Client: The target is methyltransferase-like protein 23 from Hypsibius, possibly just one domain of it.

Target sequence: MNSRRNFTFKGTDSDRDLGELSGRLGQMPDNTSVSVTVTEVVDPDYSCYTWPSAVVLAQFIWHHRAELRGKIILEISAGTCLPGILAAKIGATVIVSEYALNPVAVERCRSQAVQNQVAVRTAGVIWGQVTADLSALPALDVVVLSDVFYDPVNFSDVLFTIDFLLTRHPLAKCYFAYQIRDDNWNVHFLLRRFGLQCRKIELADFGGAGGELAGSNLPGSTEIEMFECRRRSLS

Starting binder, a 71-residue minibinder: GYSELEQRQFKLAFYKRVEEVLKELIKEVEEAEDNDQEEKKDLEEDLELVKEIIKQLKEIVKELEEEVKKQ

Predicted starting complex, target first:
Amino acid sequence: MNSRRNFTFKGTDSDRDLGELSGRLGQMPDNTSVSVTVTEVVDPDYSCYTWPSAVVLAQFIWHHRAELRGKIILEISAGTCLPGILAAKIGATVIVSEYALNPVAVERCRSQAVQNQVAVRTAGVIWGQVTADLSALPALDVVVLSDVFYDPVNFSDVLFTIDFLLTRHPLAKCYFAYQIRDDNWNVHFLLRRFGLQCRKIELADFGGAGGELAGSNLPGSTEIEMFECRRRSLS
Amino acid sequence: GYSELEQRQFKLAFYKRVEEVLKELIKEVEEAEDNDQEEKKDLEEDLELVKEIIKQLKEIVKELEEEVKKQ
């Protein structure tokens, strides 16, 4: 069973103030809001949902849209691709990734982008391996991840893939959002041990602290944390 | 794509970096005022696991290098 979900991102009071000034000078900005519609799929084998952390990440991208316009952005493990589609709509060049051995998920990302009148490039990922698609990426400006640390069995392979990307793209900024799921492990301590320095981003700093972002019911009461991460410099 | 040898070389380089990070973290804990012994013990256990992984990867890389020479 498929269902559609709509997300609408609107400018801040500062954006409205600049638009108001532009109107007094004979111009009004027309692009102070953007909508994204995605199709969610309930299927035993190929379910596709917009996860709560993805909407927080999308709000972050919206907040920083002036800085991200014209940048090359990789979204890892995209799901419904909400952050990636939004990034493409604001004028970034977007590459979305899904599991390389699941071609349905890869094609779904492209289909969602077409539904929203944008194009994205796709890349196949296998945790813990360097795929041809990963090695062929252009120089990245930004890597974004939502909710990639949900199965502890895969954590070292996920971290290998992140380390590979940051090695190949040393100027890239890495941001991730995750849902807090389990007190038995702490993502901060995991990242530190694998050589990532992470700075927590306060959700209120980008308008991400509410439970009903972009006119949706997400993230609701789900606890989301967000970080900027870099490779630790070694002596 | 990359050969099996190259994939293992990527993994080896990654774990060597993790080893160096863990050594630096242990030193930082030792030099901190609170000198958290539980954290130090956890880091040392991780370091020993990583050293064993590196040893196994080095053996695998050596075996794969010998296979390439036979071709």

What is the site like?

Consultant: The target offers a hydrophobic patch (V130, L159, F160, F194), bordered by acidic D157 and D163 and by basic R192, R193, R231 and R232. The binder's first helix lies across it, and its second helix reaches the arginines. Every structure and binding outcome here is computed, not measured.

Client: What does R17L do, in the binder's first helix?

Consultant: Predicted affinity decreases sharply. R17 forms a salt bridge with target D163 and rests against R231, despite their like charges. Leucine touches only target L234, presumably too little compensation. The starting design remains the incumbent, the best so far.

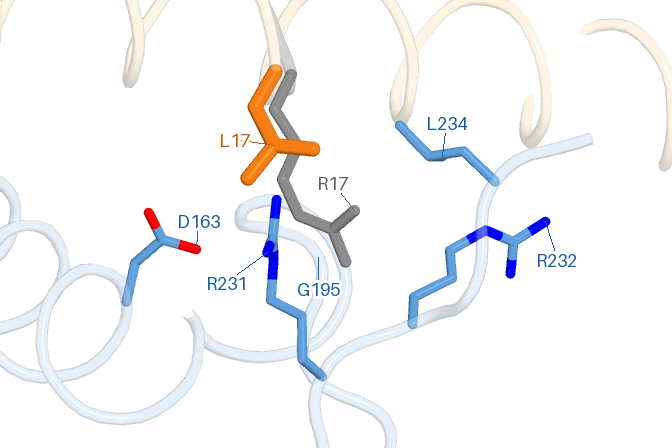
R17L near target D163, R231 and L234, with the old side chain gray, the new one orange and target residues blue. In every panel, a dashed line is a polar contact in that particular model; the description keeps to bonds found in a majority of the models.

Client: And V29E, further along that helix?

Consultant: Computed binding is essentially unchanged. Valine only grazes target R192, and glutamate finds no lasting partner. Binder E39 gains a salt bridge to target R193 without evident benefit, so the incumbent stays.

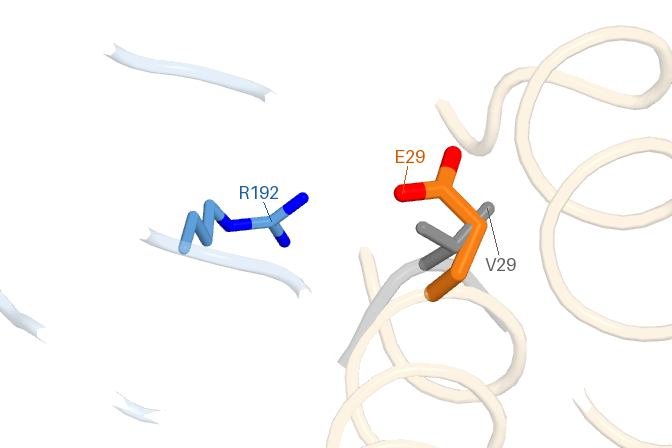
V29E beside target R192.

Client: What about D42S with L43I, in the second helix?

Consultant: This mutant outperforms the incumbent in silico and replaces it. Serine hydrogen-bonds to target R193, which aspartate hardly reached, while isoleucine packs against R193 as leucine did. Binder E24 also gains a hydrogen bond to target S235. Neither edit can be credited alone.

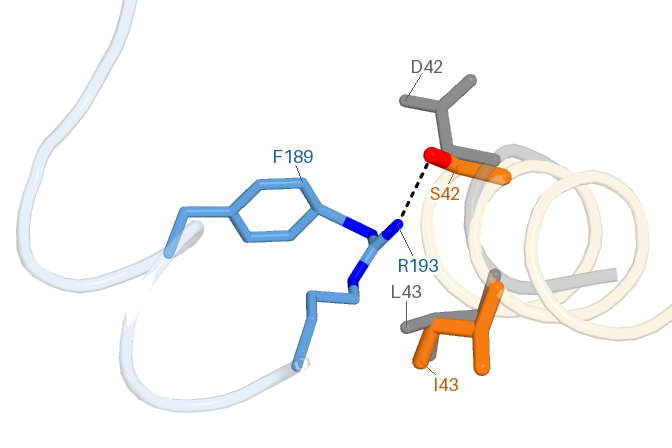
D42S and L43I near target F189 and R193.

Client: How do K11Q, F14M, I43L and I53R fare together?

Consultant: Predicted binding is much weaker, and the binder has no reliable placement. In the incumbent, K11 pairs with target D157, and F14 nestles among L159, F160, D163 and F194. Losing that charge and ring may matter more than the edits at 43, beside target R193, or 53, off the interface.

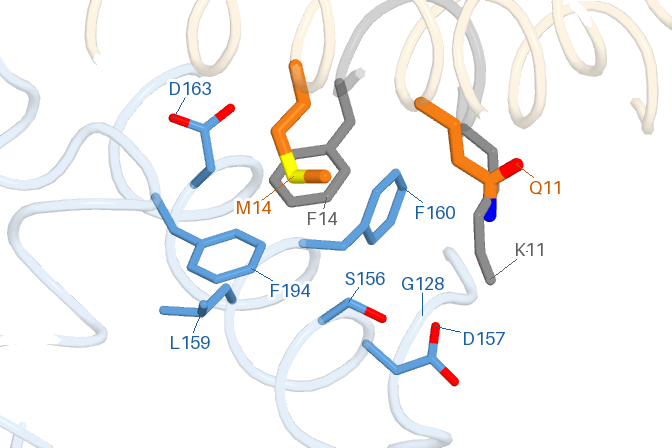
F14M and K11Q near target D157, L159, F160 and F194.

Client: What happens with Y2W and R17Y?

Consultant: Computed binding goes down steeply, with no dependable pose. The edits remove Y2, a loop residue that touches target V130 and hydrogen-bonds to S135, and R17's salt bridge to D163. This mutant cannot separate their effects.

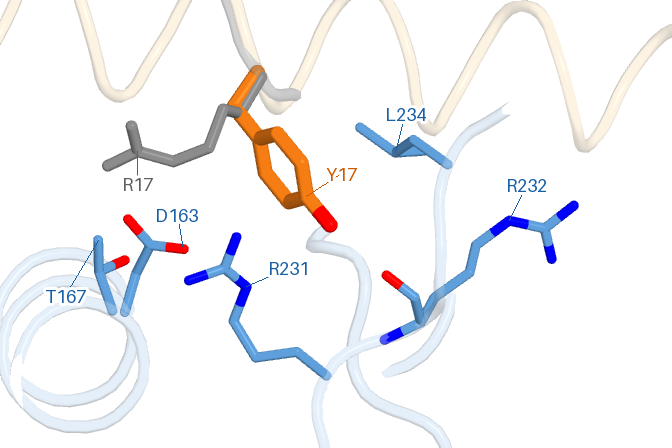
R17Y, overlaid on the earlier pose, near target D163, R231 and L234.

Client: And L25A with D46Y?

Consultant: The pair is expected to hurt badly, and the model cannot place the binder with confidence. L25, in the first helix, packs against target R192 and R193, while D46, in the second, pairs with R193. Alanine is shorter and tyrosine is uncharged, so either could loosen that grip.

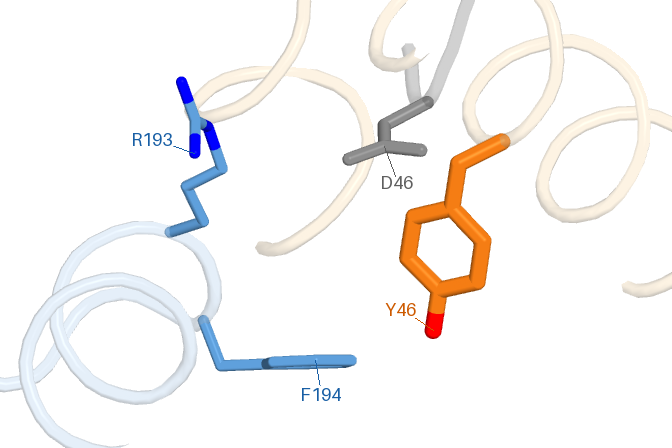
D46Y near target R193 and F194.

Client: What about R17Y alone?

Consultant: Predicted affinity increases, making this the incumbent. Tyrosine gives up the salt bridge to target D163, but hydrogen-bonds to the backbone of G195 and R232 and packs against G195, R231 and L234. It also removes a positive charge beside R231. Leucine did that too, so the ring and hydroxyl probably make the difference. The earlier loss now points to Y2W, or to the combination.

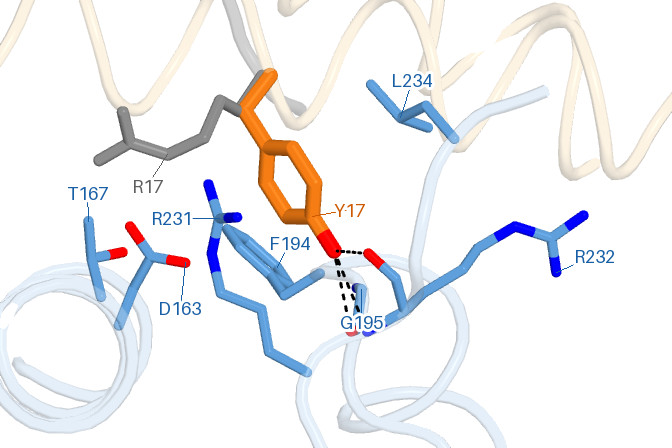
R17Y among target G195, R231, R232 and L234.

Client: What does D46F do?

Consultant: It underperforms badly in silico. Phenylalanine trades the salt bridge to target R193 for packing on F189 and L190, and the binder shifts. Binder Y15 gains contacts with target S156 and D157, but F10 leaves V130. The acid probably helps hold the pose.

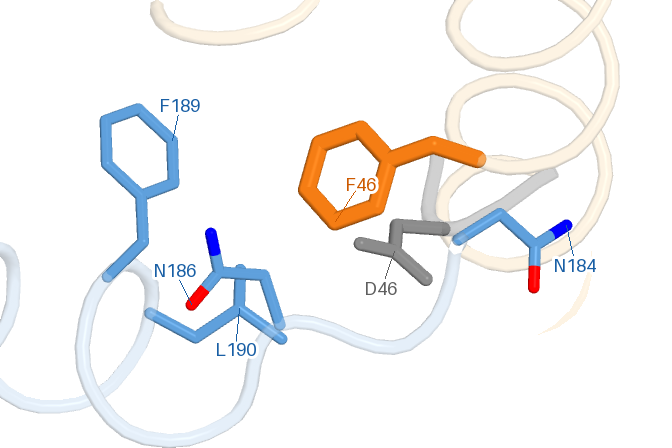
D46F near target F189 and L190, with the old binder overlaid on the new pose.

Client: How about E20R with S42D?

Consultant: Predicted binding holds level, so the incumbent stays. In the first helix, arginine lies against target L234 just as glutamate does. Restoring aspartate at 42 removes the hydrogen bond to target R193.

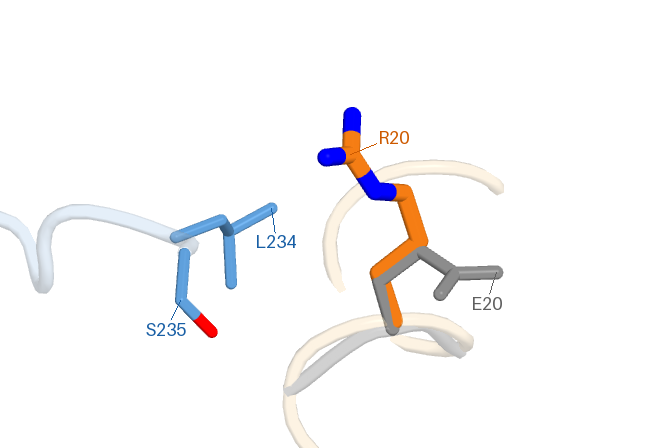
E20R beside target L234 and S235.

Client: And E20R by itself?

Consultant: Again, computed binding barely moves, and the edit is not kept. The contact with target L234 probably uses the side chain's carbon stem, whatever its charge. Comparing these two mutants suggests that S42's hydrogen bond adds little here.

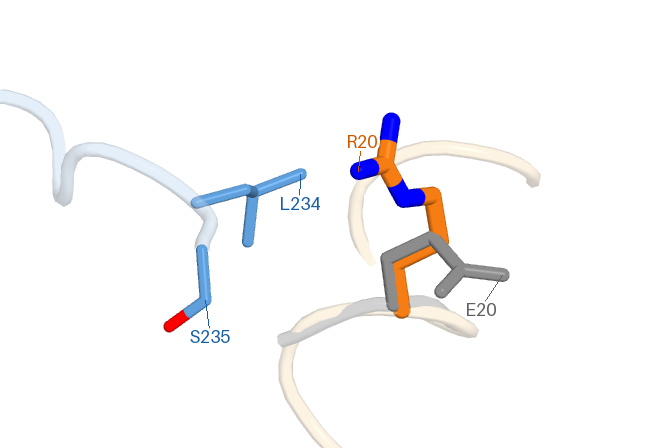
E20R alone, with target L234 and S235.

Client: What comes of Q7R with F14Q?

Consultant: Predicted affinity decreases greatly, and no trustworthy pose emerges. Q7, early in the first helix, touches target Q129 and hydrogen-bonds to the V130 backbone. Arginine may disturb that fit, and polar glutamine seems ill suited to F14's hydrophobic surroundings, but neither is isolated.

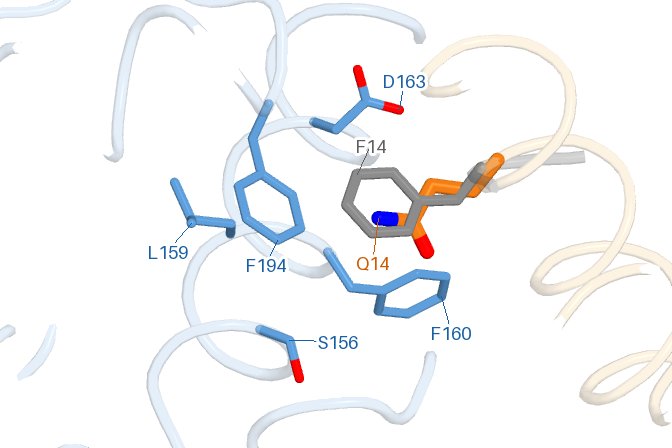
F14Q, overlaid on the earlier pose, near target L159, F160 and F194.

Client: And F10M, in the first helix?

Consultant: It is expected to hurt severely. F10 packs against target V130, F160 and F164, whereas methionine keeps no stable contact and the binder moves. Being hydrophobic is apparently not enough, and the flat, rigid ring may be what fits.

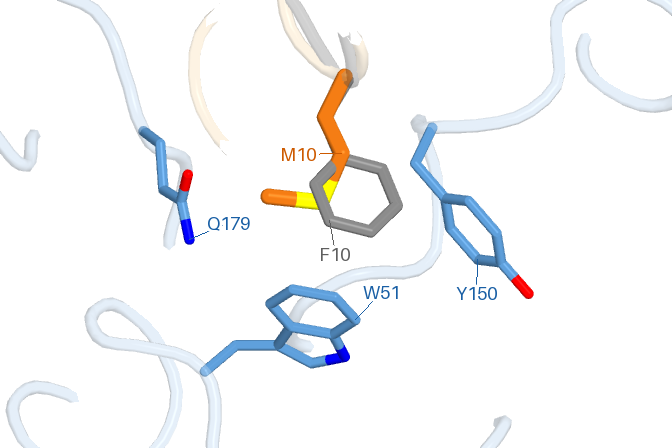
F10M with target W51, Y150 and Q179, the old binder overlaid on the new pose.

Client: What about F14L, Y17L, L25V and E39N?

Consultant: Computed binding goes far down, leaving the pose uncertain. The mutant loses F14's ring against target F160 and F194, Y17's backbone hydrogen bonds, and some of the reach toward R192 and R193 at position 25. E39, in the second helix, only brushes R193. The blame cannot be divided.

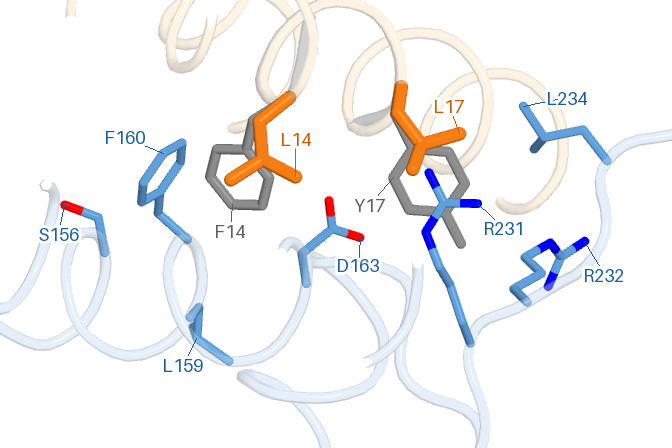
F14L and Y17L, overlaid on the earlier pose, near target F160, R231 and L234.

Client: And K11Y, F14I, Y17F and L25I?

Consultant: These also underperform heavily in silico, without a credible pose. K11Y removes the charge facing target D157, and Y17F removes the hydroxyl facing the target backbone. Isoleucine at 14 and 25 keeps the hydrophobicity but changes the shape. Any of these could contribute.

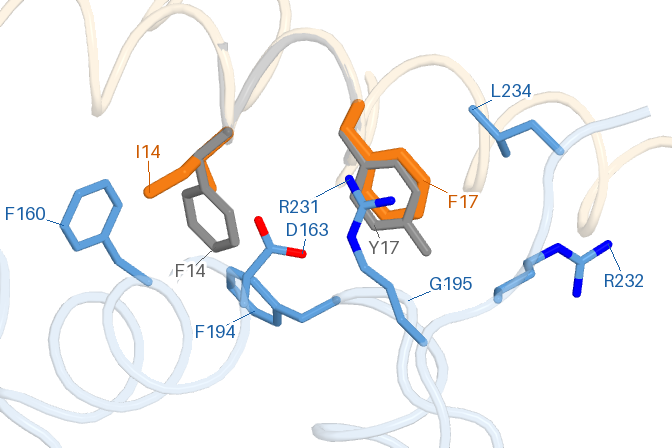
Y17F and F14I, overlaid on the earlier pose, near target F160, F194, G195 and R232.

Client: How does F10R fare?

Consultant: Predicted binding is far weaker. Arginine still touches target F160 but lets go of V130 and F164, and binder Y2 loses its packing on target S135. As with methionine, a flexible chain seems a poor substitute for the ring.

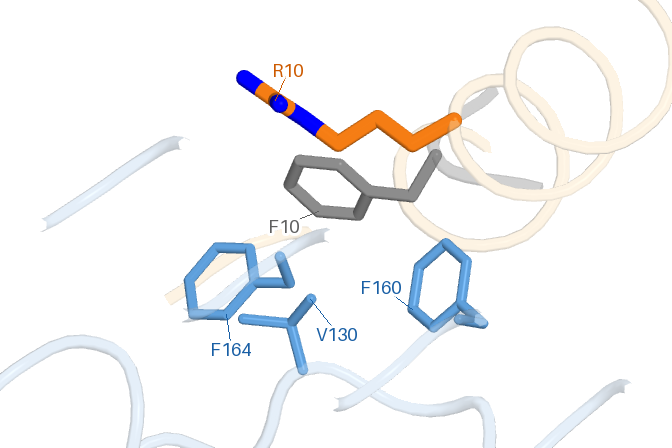
F10R near target V130, F160 and F164.

Client: What does L25N do?

Consultant: Computed binding drops a long way. Asparagine replaces leucine's packing on target R192 and R193 with hydrogen bonds to R232 and the R193 backbone. Meanwhile binder F14 loses target F194, and binder E24 loses its salt bridge to R232. Nonpolar contact with the arginine stems seems worth more than the new bonds.

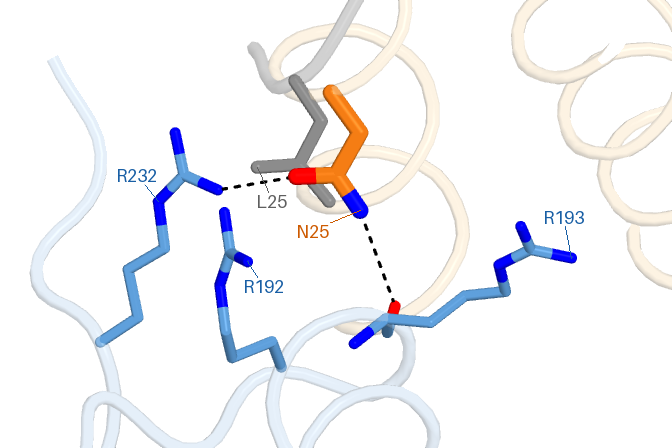
L25N among target R192, R193 and R232.

Client: And Y15W, A32S, L49E and I54V?

Consultant: Predicted affinity increases, and this mutant becomes the incumbent. In the first helix, tryptophan packs against target S156 and F194, which tyrosine only skims. Position 32, in a loop, and 49 and 54, in the second helix, make no regular target contact before or after. The larger ring is the likeliest cause, though it is not tested alone.

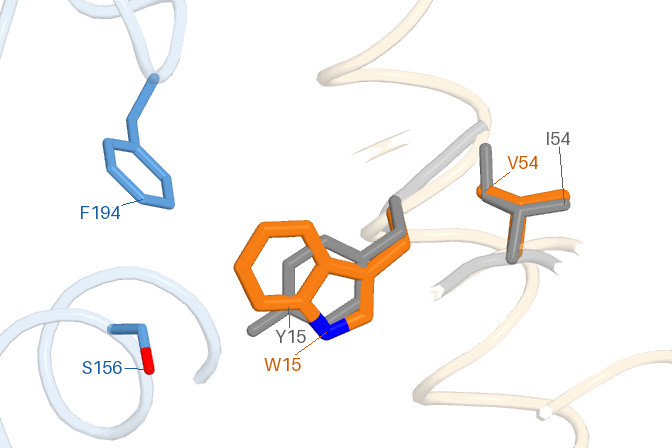
Y15W and I54V, with target S156 and F194.

Client: Which design is best overall?

Consultant: That one, which carries Y15W, R17Y, A32S, D42S, L43I, L49E and I54V. Its predicted binding is much stronger than the starting design's, and its interface is modelled with confidence.

Final sequence: GYSELEQRQFKLAFWKYVEEVLKELIKEVEESEDNDQEEKKSIEEDLEEVKEIVKQLKEIVKELEEEVKKQ

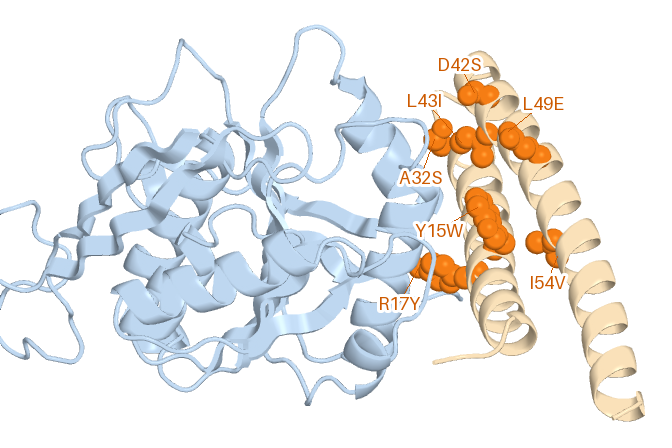
The final complex, with the target pale blue, the binder pale orange and side chains that differ from the start as orange spheres.

Client: So what does this target want from a binder?

Consultant: The predictions favor aromatic rings along the first helix: F10 against target V130, F160 and F164, and Y17 reaching the backbone of G195 and R232. F14 and W15, around target F194, also look suitable, as do Y2, Q7 and the K11 salt bridge to target D157, though these are changed only in combinations.

At the target's arginines, the predictions favor leucine at binder position 25 for packing and aspartate at 46 for R193, with binder E24 and E28 pairing with R232. Binder positions 20, 29 and 42 tolerate the alternatives tried.

They argue against flexible chains at 10, leucine at 17, a short polar residue at 25, and an aromatic ring in place of the acid at 46.